Binder mutations against the Peptostreptococcus minor capsid protein

Target, the minor capsid protein from Peptostreptococcus: MTKVKVEITLNQEVIDKIKSAATPTLEMAMDALATEIESKQVVPFRDGILKDSEHHGVVDNEGYISWDTPYARRLYYHPEYNFSKDKHINARGLWCDYWQYGDGRKWLANTVGIFLKMNSGGVIK

Starting minibinder: SYKKEVEKLAKELKGKFDVKVDDDDGNSVTFKVGINTEKFKKKMEKLAKKFQKKIEKKLEEKFGDEDKEIDLKLEFFKDDPEEVVKKILQ

Co-folded model of the target and the binder:
Amino acid sequence: MTKVKVEITLNQEVIDKIKSAATPTLEMAMDALATEIESKQVVPFRDGILKDSEHHGVVDNEGYISWDTPYARRLYYHPEYNFSKDKHINARGLWCDYWQYGDGRKWLANTVGIFLKMNSGGVIK
Amino acid sequence: SYKKEVEKLAKELKGKFDVKVDDDDGNSVTFKVGINTEKFKKKMEKLAKKFQKKIEKKLEEKFGDEDKEIDLKLEFFKDDPEEVVKKILQ
């Protein structure tokens, strides 16, 4: 009676390449997202304080983009406000919704995927 | 097939991330994006075990009447286990 033992192992080098790719991938993706959001002109823009408060980066392997003013939250959750269109033609509340739920989510997923593939040293095709 | 399962796993990683708007602790609005490398590792482990069992079954069916021991050690992403089995069965 023949006994067969097969062992398929995960190469630790492959695992390490994937783990090390996450931070640079997110850094590149957040830079791209910031540019993409600015190009859509969706952030409320009257005097530019909200727009200019934008910052992005990576903390603990999590990418972020943030707008920090005393009134950012109020503007975000009140899409019924009358937002000036003089500077940003698409100024609106809920200005992240497109990337959270809409076609922008697909764009973001694709963008992250491209950068992860680039940064993985060939592990991810 | 092995190649298709590996491609599917890679697609899932590229398309999976957590997004949310976080406005806790004040008046800021923050959009967050994550990559779950630990979930990817776990899925790779499950796929490796799946092909281990599939190959063991195929080789036992082919060589079950013989009295010998077959011990194969393969590496995920480096070896194509279906091609290795194909060469053994030639």

All structures and all effects on binding were computed rather than measured.

1. Leu72Ile changed a residue in the binder's third strand that paired, backbone to backbone, with target Lys5 and Glu7 and rested against Val6. The predicted effect on binding was neutral, and the starting design remained the current lead. Isoleucine made the same contacts, suggesting that either aliphatic side chain suited this strand.

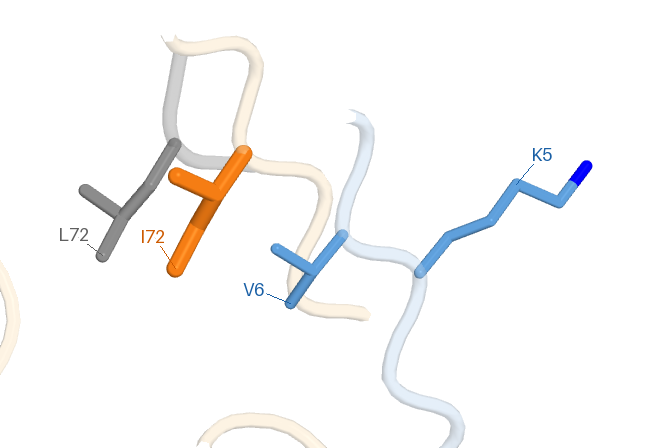
Leu72Ile beside target Lys5 and Val6, with the old side chain gray, the new one orange and target residues blue. Only one of the repeated predictions is pictured each time, with dashes for its possible hydrogen bonds; the description keeps to bonds found in a majority of the models.

2. Gln52Glu altered the binder's second helix, where glutamine lay against target Val6, Glu7 and Ile8 and hydrogen-bonded to the Ile8 backbone. Predicted binding was stronger, and this candidate became the current lead. Glutamate kept the same contacts, so they did not explain the gain, although a carboxylate may accept the backbone hydrogen bond more strongly.

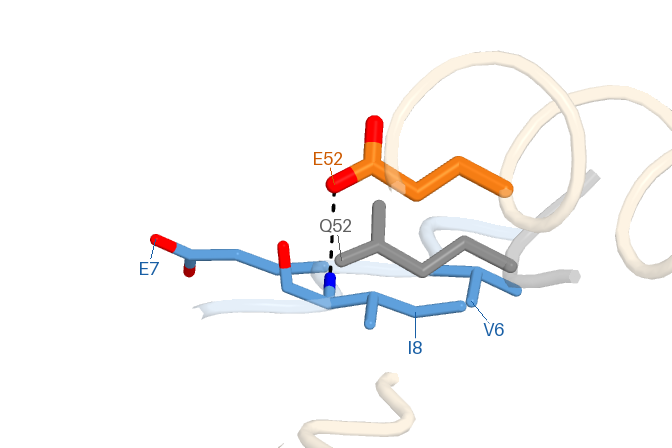
Gln52Glu with target Val6, Glu7 and Ile8.

3. Leu59Arg replaced a leucine farther along that helix that touched target Val4. The candidate was predicted to underperform the current lead and was dropped. Arginine still reached Val4, but its charged side chain was probably a poorer partner for a nonpolar one.

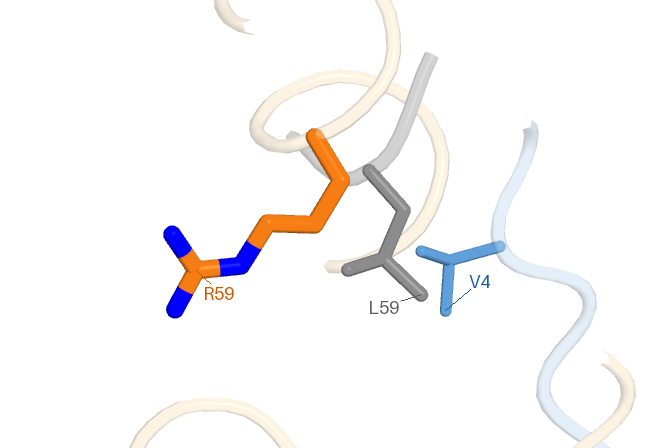
Leu59Arg near target Val4, with the old binder superposed on the new pose.

4. Glu66Asp shortened a binder loop residue whose backbone hydrogen-bonded to target Thr2. It made no appreciable difference to modelled complex formation and was not kept. Aspartate retained that bonding and added a backbone bond to target Met1. Side-chain length probably mattered little where the main chain made the contacts.

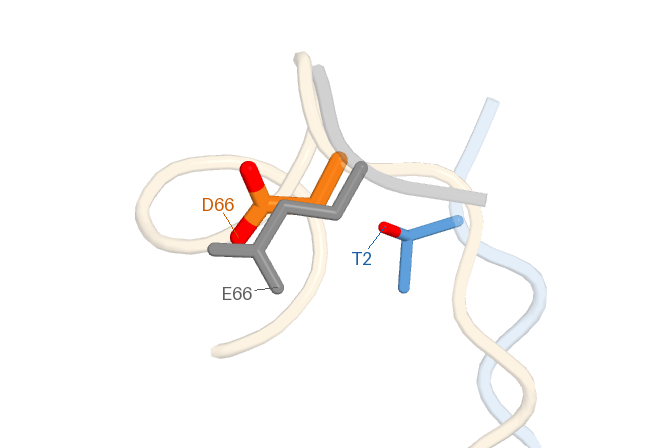
Glu66Asp near target Thr2, with the old binder superposed on the new pose.

5. Phe31Leu changed a residue in the binder's second strand that paired with target Ile65 and sat among Leu33, Ile65, Cys96, Trp99, Gln100 and Leu108. It did essentially nothing to predicted binding, and phenylalanine stayed. Leucine kept the pairing but touched only Ile65, Cys96 and Gln100, so a smaller hydrophobic group apparently sufficed in this pocket.

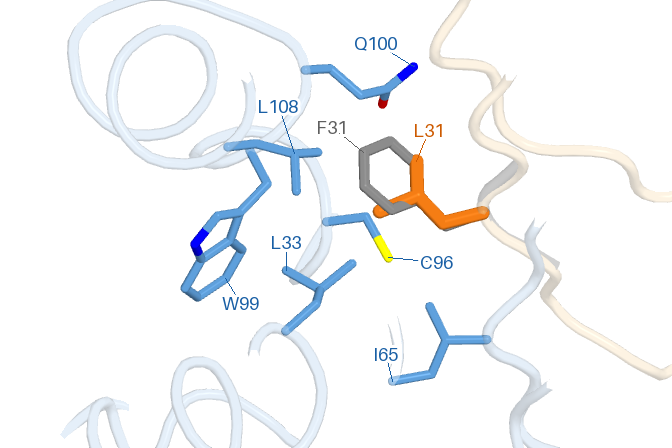
Phe31Leu among target Leu33, Ile65, Cys96, Trp99, Gln100 and Leu108.

6. Glu69Gly removed a side chain in the binder's third strand that only grazed target Lys3. The prediction was unfavorable, and the current lead stood. Neighboring binder Lys68 lost its backbone pairing with Lys3, perhaps because flexible glycine loosened the strand.

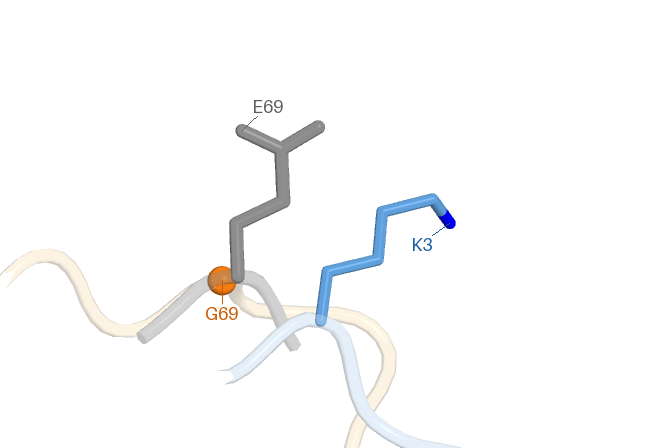
Glu69Gly beside target Lys3.

7. Glu52Met replaced the binder glutamate that contacted target Val6, Glu7 and Ile8 and bonded to the Ile8 backbone. Computed binding was weaker than for the current lead, so glutamate stayed. Methionine touched the same residues without the hydrogen bond, a loss that probably outweighed contacts gained elsewhere.

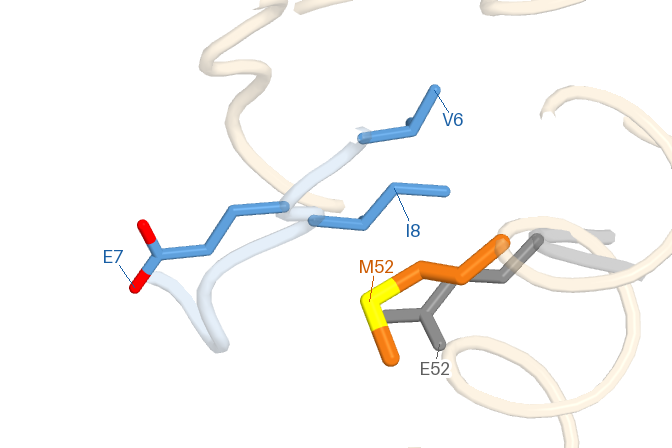
Glu52Met with target Val6, Glu7 and Ile8.

8. Glu52Ile put a branched side chain in place of the same glutamate, against target Val6, Glu7 and Ile8. In the model, this candidate fell behind the current lead and was set aside. Isoleucine touched only Ile8 and lacked the hydrogen bond, again suggesting that the position needed a polar acceptor.

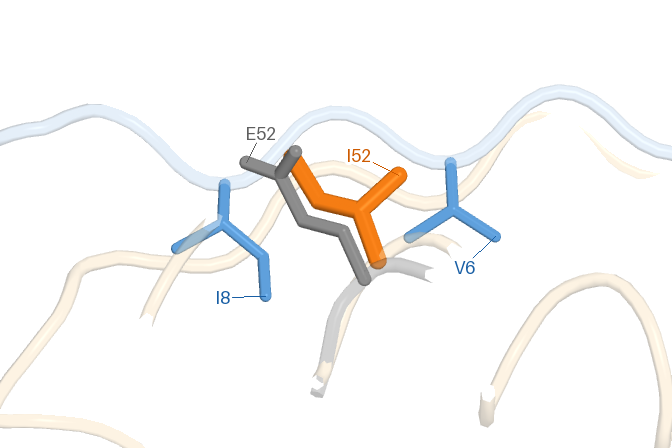
Glu52Ile near target Val6 and Ile8, with the old binder superposed on the new pose.

9. Phe17Gln changed a binder loop residue that lay on target Leu108, Ala109 and Val112 and bonded through its backbone to Arg105. The computed consequence was a gain in binding, and the mutation joined Gln52Glu in the current lead. Glutamine gave up Leu108 but added a side-chain hydrogen bond to Arg105, while binder Asp23 gained hydrogen bonds to target Arg73 and Tyr77. These polar contacts plausibly more than repaid the lost packing.

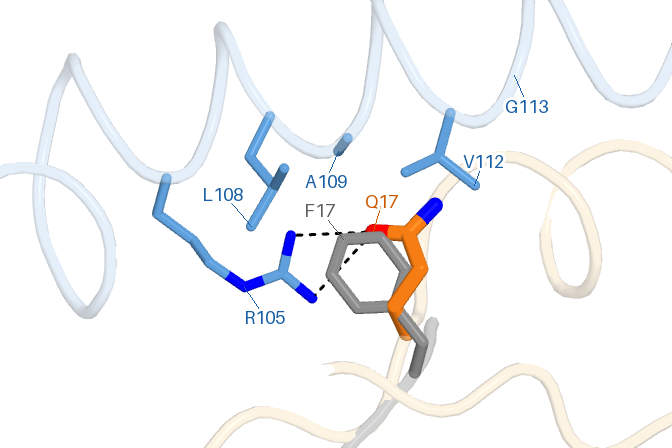
Phe17Gln with target Arg105, Leu108, Ala109, Val112 and Gly113.

10. Leu74Pro altered the binder's third strand, where leucine paired with target Glu7 and Thr9 and leaned on Ile8. It reduced predicted binding and was discarded. Proline still touched Ile8, but the pairing disappeared, probably because proline lacks an amide hydrogen and distorts a strand.

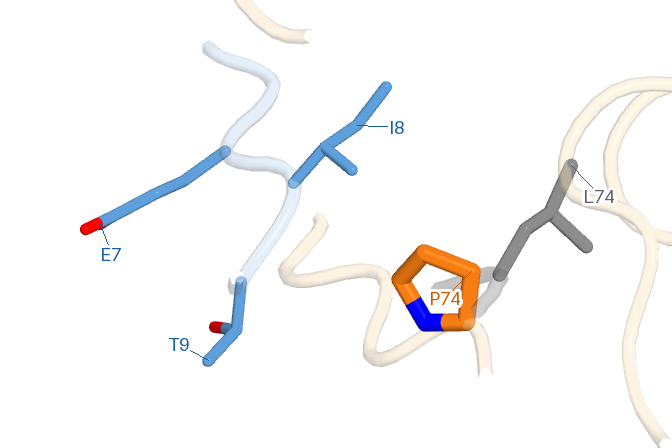
Leu74Pro beside target Glu7, Ile8 and Thr9.

11. Phe40Leu trimmed a side chain on the binder's second helix that met target Ile18. The modelled effect was unfavorable, and phenylalanine was retained. Leucine still met Ile18, while elsewhere binder Ser28 lost its hydrogen bond to target Asp68 and binder Phe77 gained packing. These shifts gave no clear explanation, though leucine may have filled the space less well.

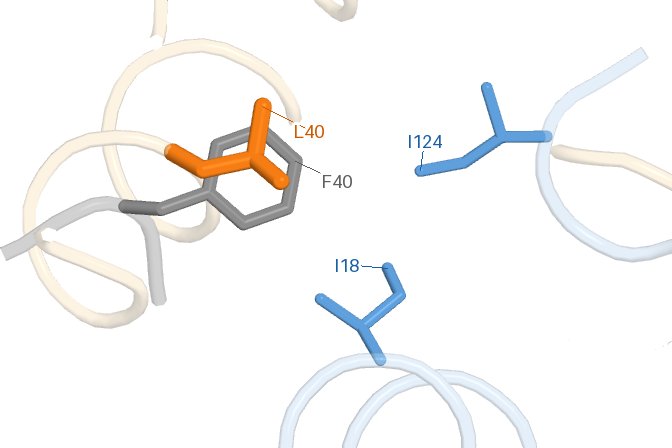
Phe40Leu with target Ile18 and Ile124.

12. Val21Tyr enlarged a residue in the binder's first strand that rested on target Tyr76. Predicted binding was far weaker than for the current lead, which kept valine. Tyrosine held on to Tyr76 and added packing and a hydrogen bond with target Tyr77, but binder Gln17 lost its backbone bond to target Arg105, and binder Asn27 its bond to target Pro70. The bulky ring may have displaced nearby loops.

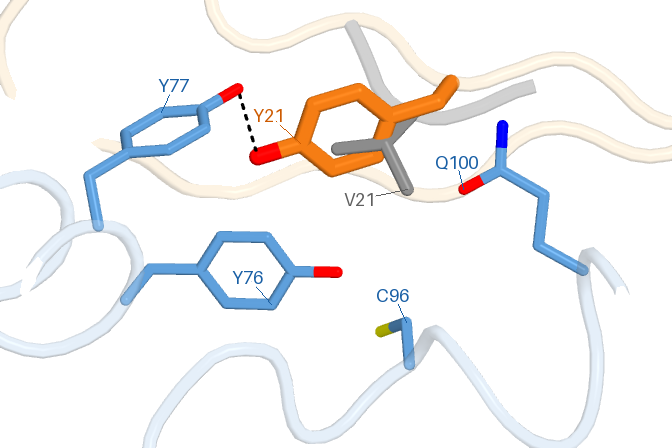
Val21Tyr with target Tyr76, Tyr77, Cys96 and Gln100.

13. Ala10Phe replaced an alanine on the binder's first helix that scarcely reached target Ile124. The candidate was predicted to outbind the current lead and took its place. The ring packed against target Ile18 and Ile124, probably filling a vacant hydrophobic space. Binder Lys14, Ile35 and Phe77 also gained contacts with target Lys117, Leu116 and Leu10, respectively.

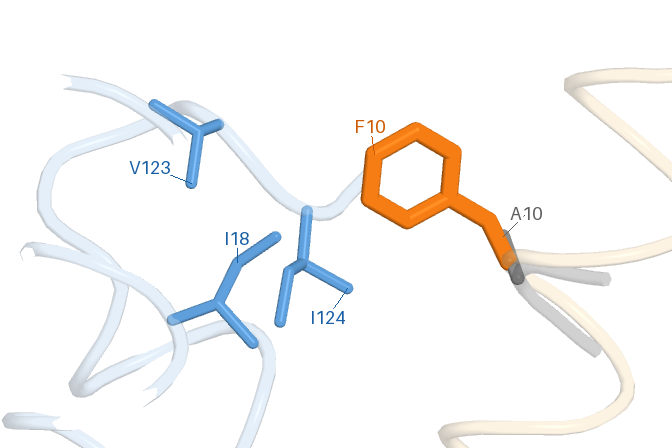
Ala10Phe with target Ile18, Val123 and Ile124.

14. Phe31Tyr added a hydroxyl to the binder ring enclosed by target Leu33, Ile65, Cys96, Trp99, Gln100 and Leu108. The result was a large loss in computed binding, and the mutation was rejected. Tyrosine kept those contacts and hydrogen-bonded to the Trp99 backbone, but binder Lys14 lost its hold on target Lys117, Ile124 and Lys125. Since leucine had been tolerated, the likely cost was crowding or burial of a polar group.

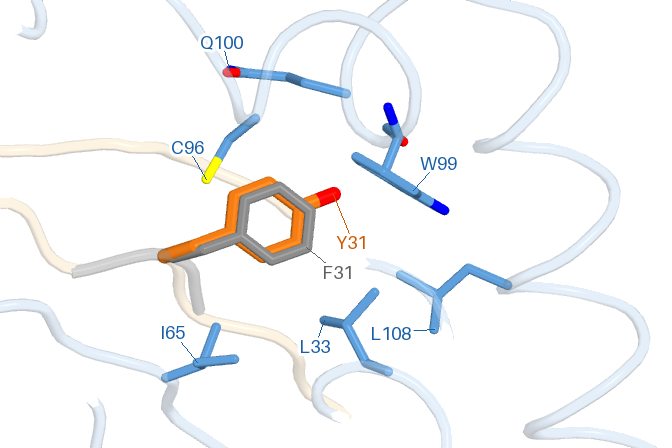
Phe31Tyr among target Leu33, Ile65, Cys96, Trp99, Gln100 and Leu108.

15. Leu72Ile recurred on the updated lead, where leucine still paired with target Lys5 and Glu7 and touched Val6. It left expected binding essentially unchanged and was not carried forward. Isoleucine again preserved these contacts, consistent with a position that worked largely through its backbone.

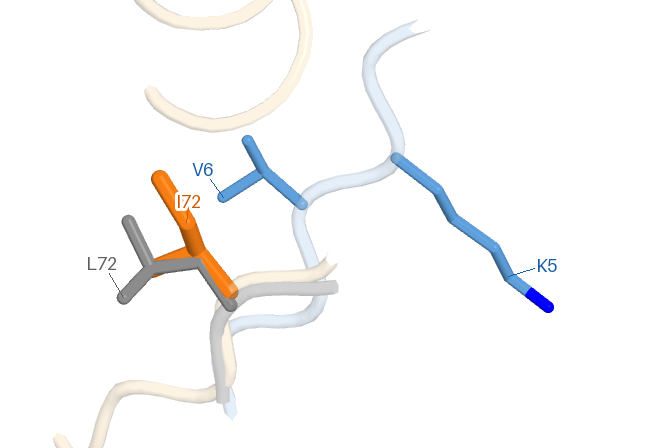
Leu72Ile beside target Lys5 and Val6.

16. Leu74Phe put a ring on the binder strand residue that paired with target Glu7 and Thr9 and contacted Ile8. The prediction was unfavorable, and leucine stayed. Phenylalanine kept these contacts and also reached target Val6, but binder Glu75 lost its hydrogen bond to target Asn11, and binder Phe77 its contact with target Leu10. The extra bulk probably shifted the end of the strand.

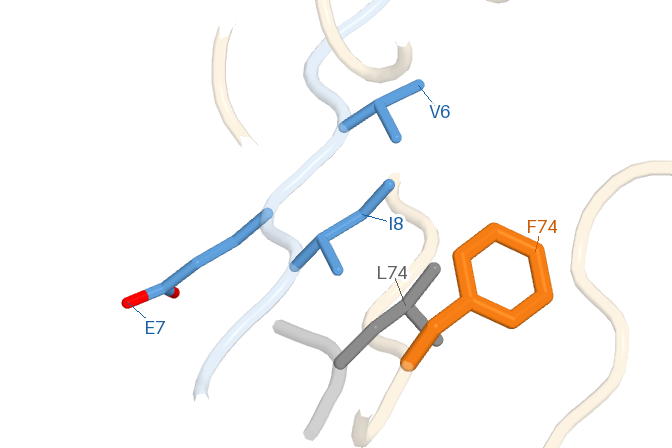
Leu74Phe beside target Val6, Glu7 and Ile8.

The best design was Ala10Phe+Phe17Gln+Gln52Glu. Its interface was modelled with confidence, and its predicted binding was far better than that of the starting design.

Final sequence: SYKKEVEKLFKELKGKQDVKVDDDDGNSVTFKVGINTEKFKKKMEKLAKKFEKKIEKKLEEKFGDEDKEIDLKLEFFKDDPEEVVKKILQ

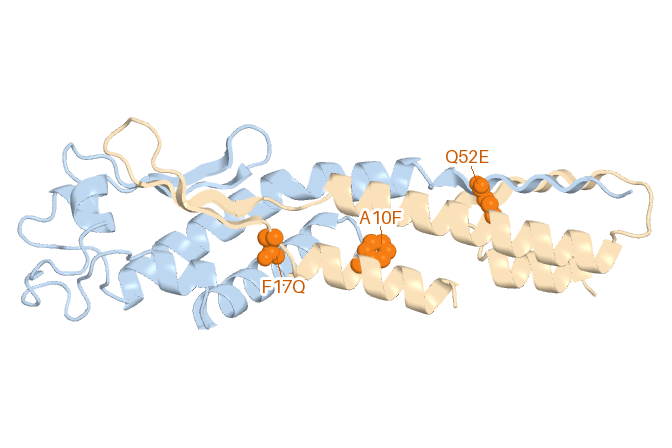
The final complex, with the target pale blue, the binder pale orange and the side chains from Ala10Phe+Phe17Gln+Gln52Glu as orange spheres.

The predictions favored a binder that paired with two target strands: binder residues 66 to 76 ran along target Met1 to Asn11, and binder residues 29 to 33 along target Gly63 to Trp67. Around this framework, they favored nonpolar binder side chains of suitable size: phenylalanine at 10 and 40 against target Ile18, phenylalanine or leucine in the pocket at 31, compact valine at 21, leucine at 59 and 74, and leucine or isoleucine at 72. Polar side chains did best at 52, where glutamate bonded to the target Ile8 backbone, and at 17, where glutamine bonded to target Arg105.

In the binder, the predictions disfavored glycine at 69 or proline at 74 within the pairing strand, arginine at 59, nonpolar residues at 52, a bulky ring at 74 and, most of all, tyrosine at 21 or 31, where even a new hydrogen bond came with much weaker modelled binding.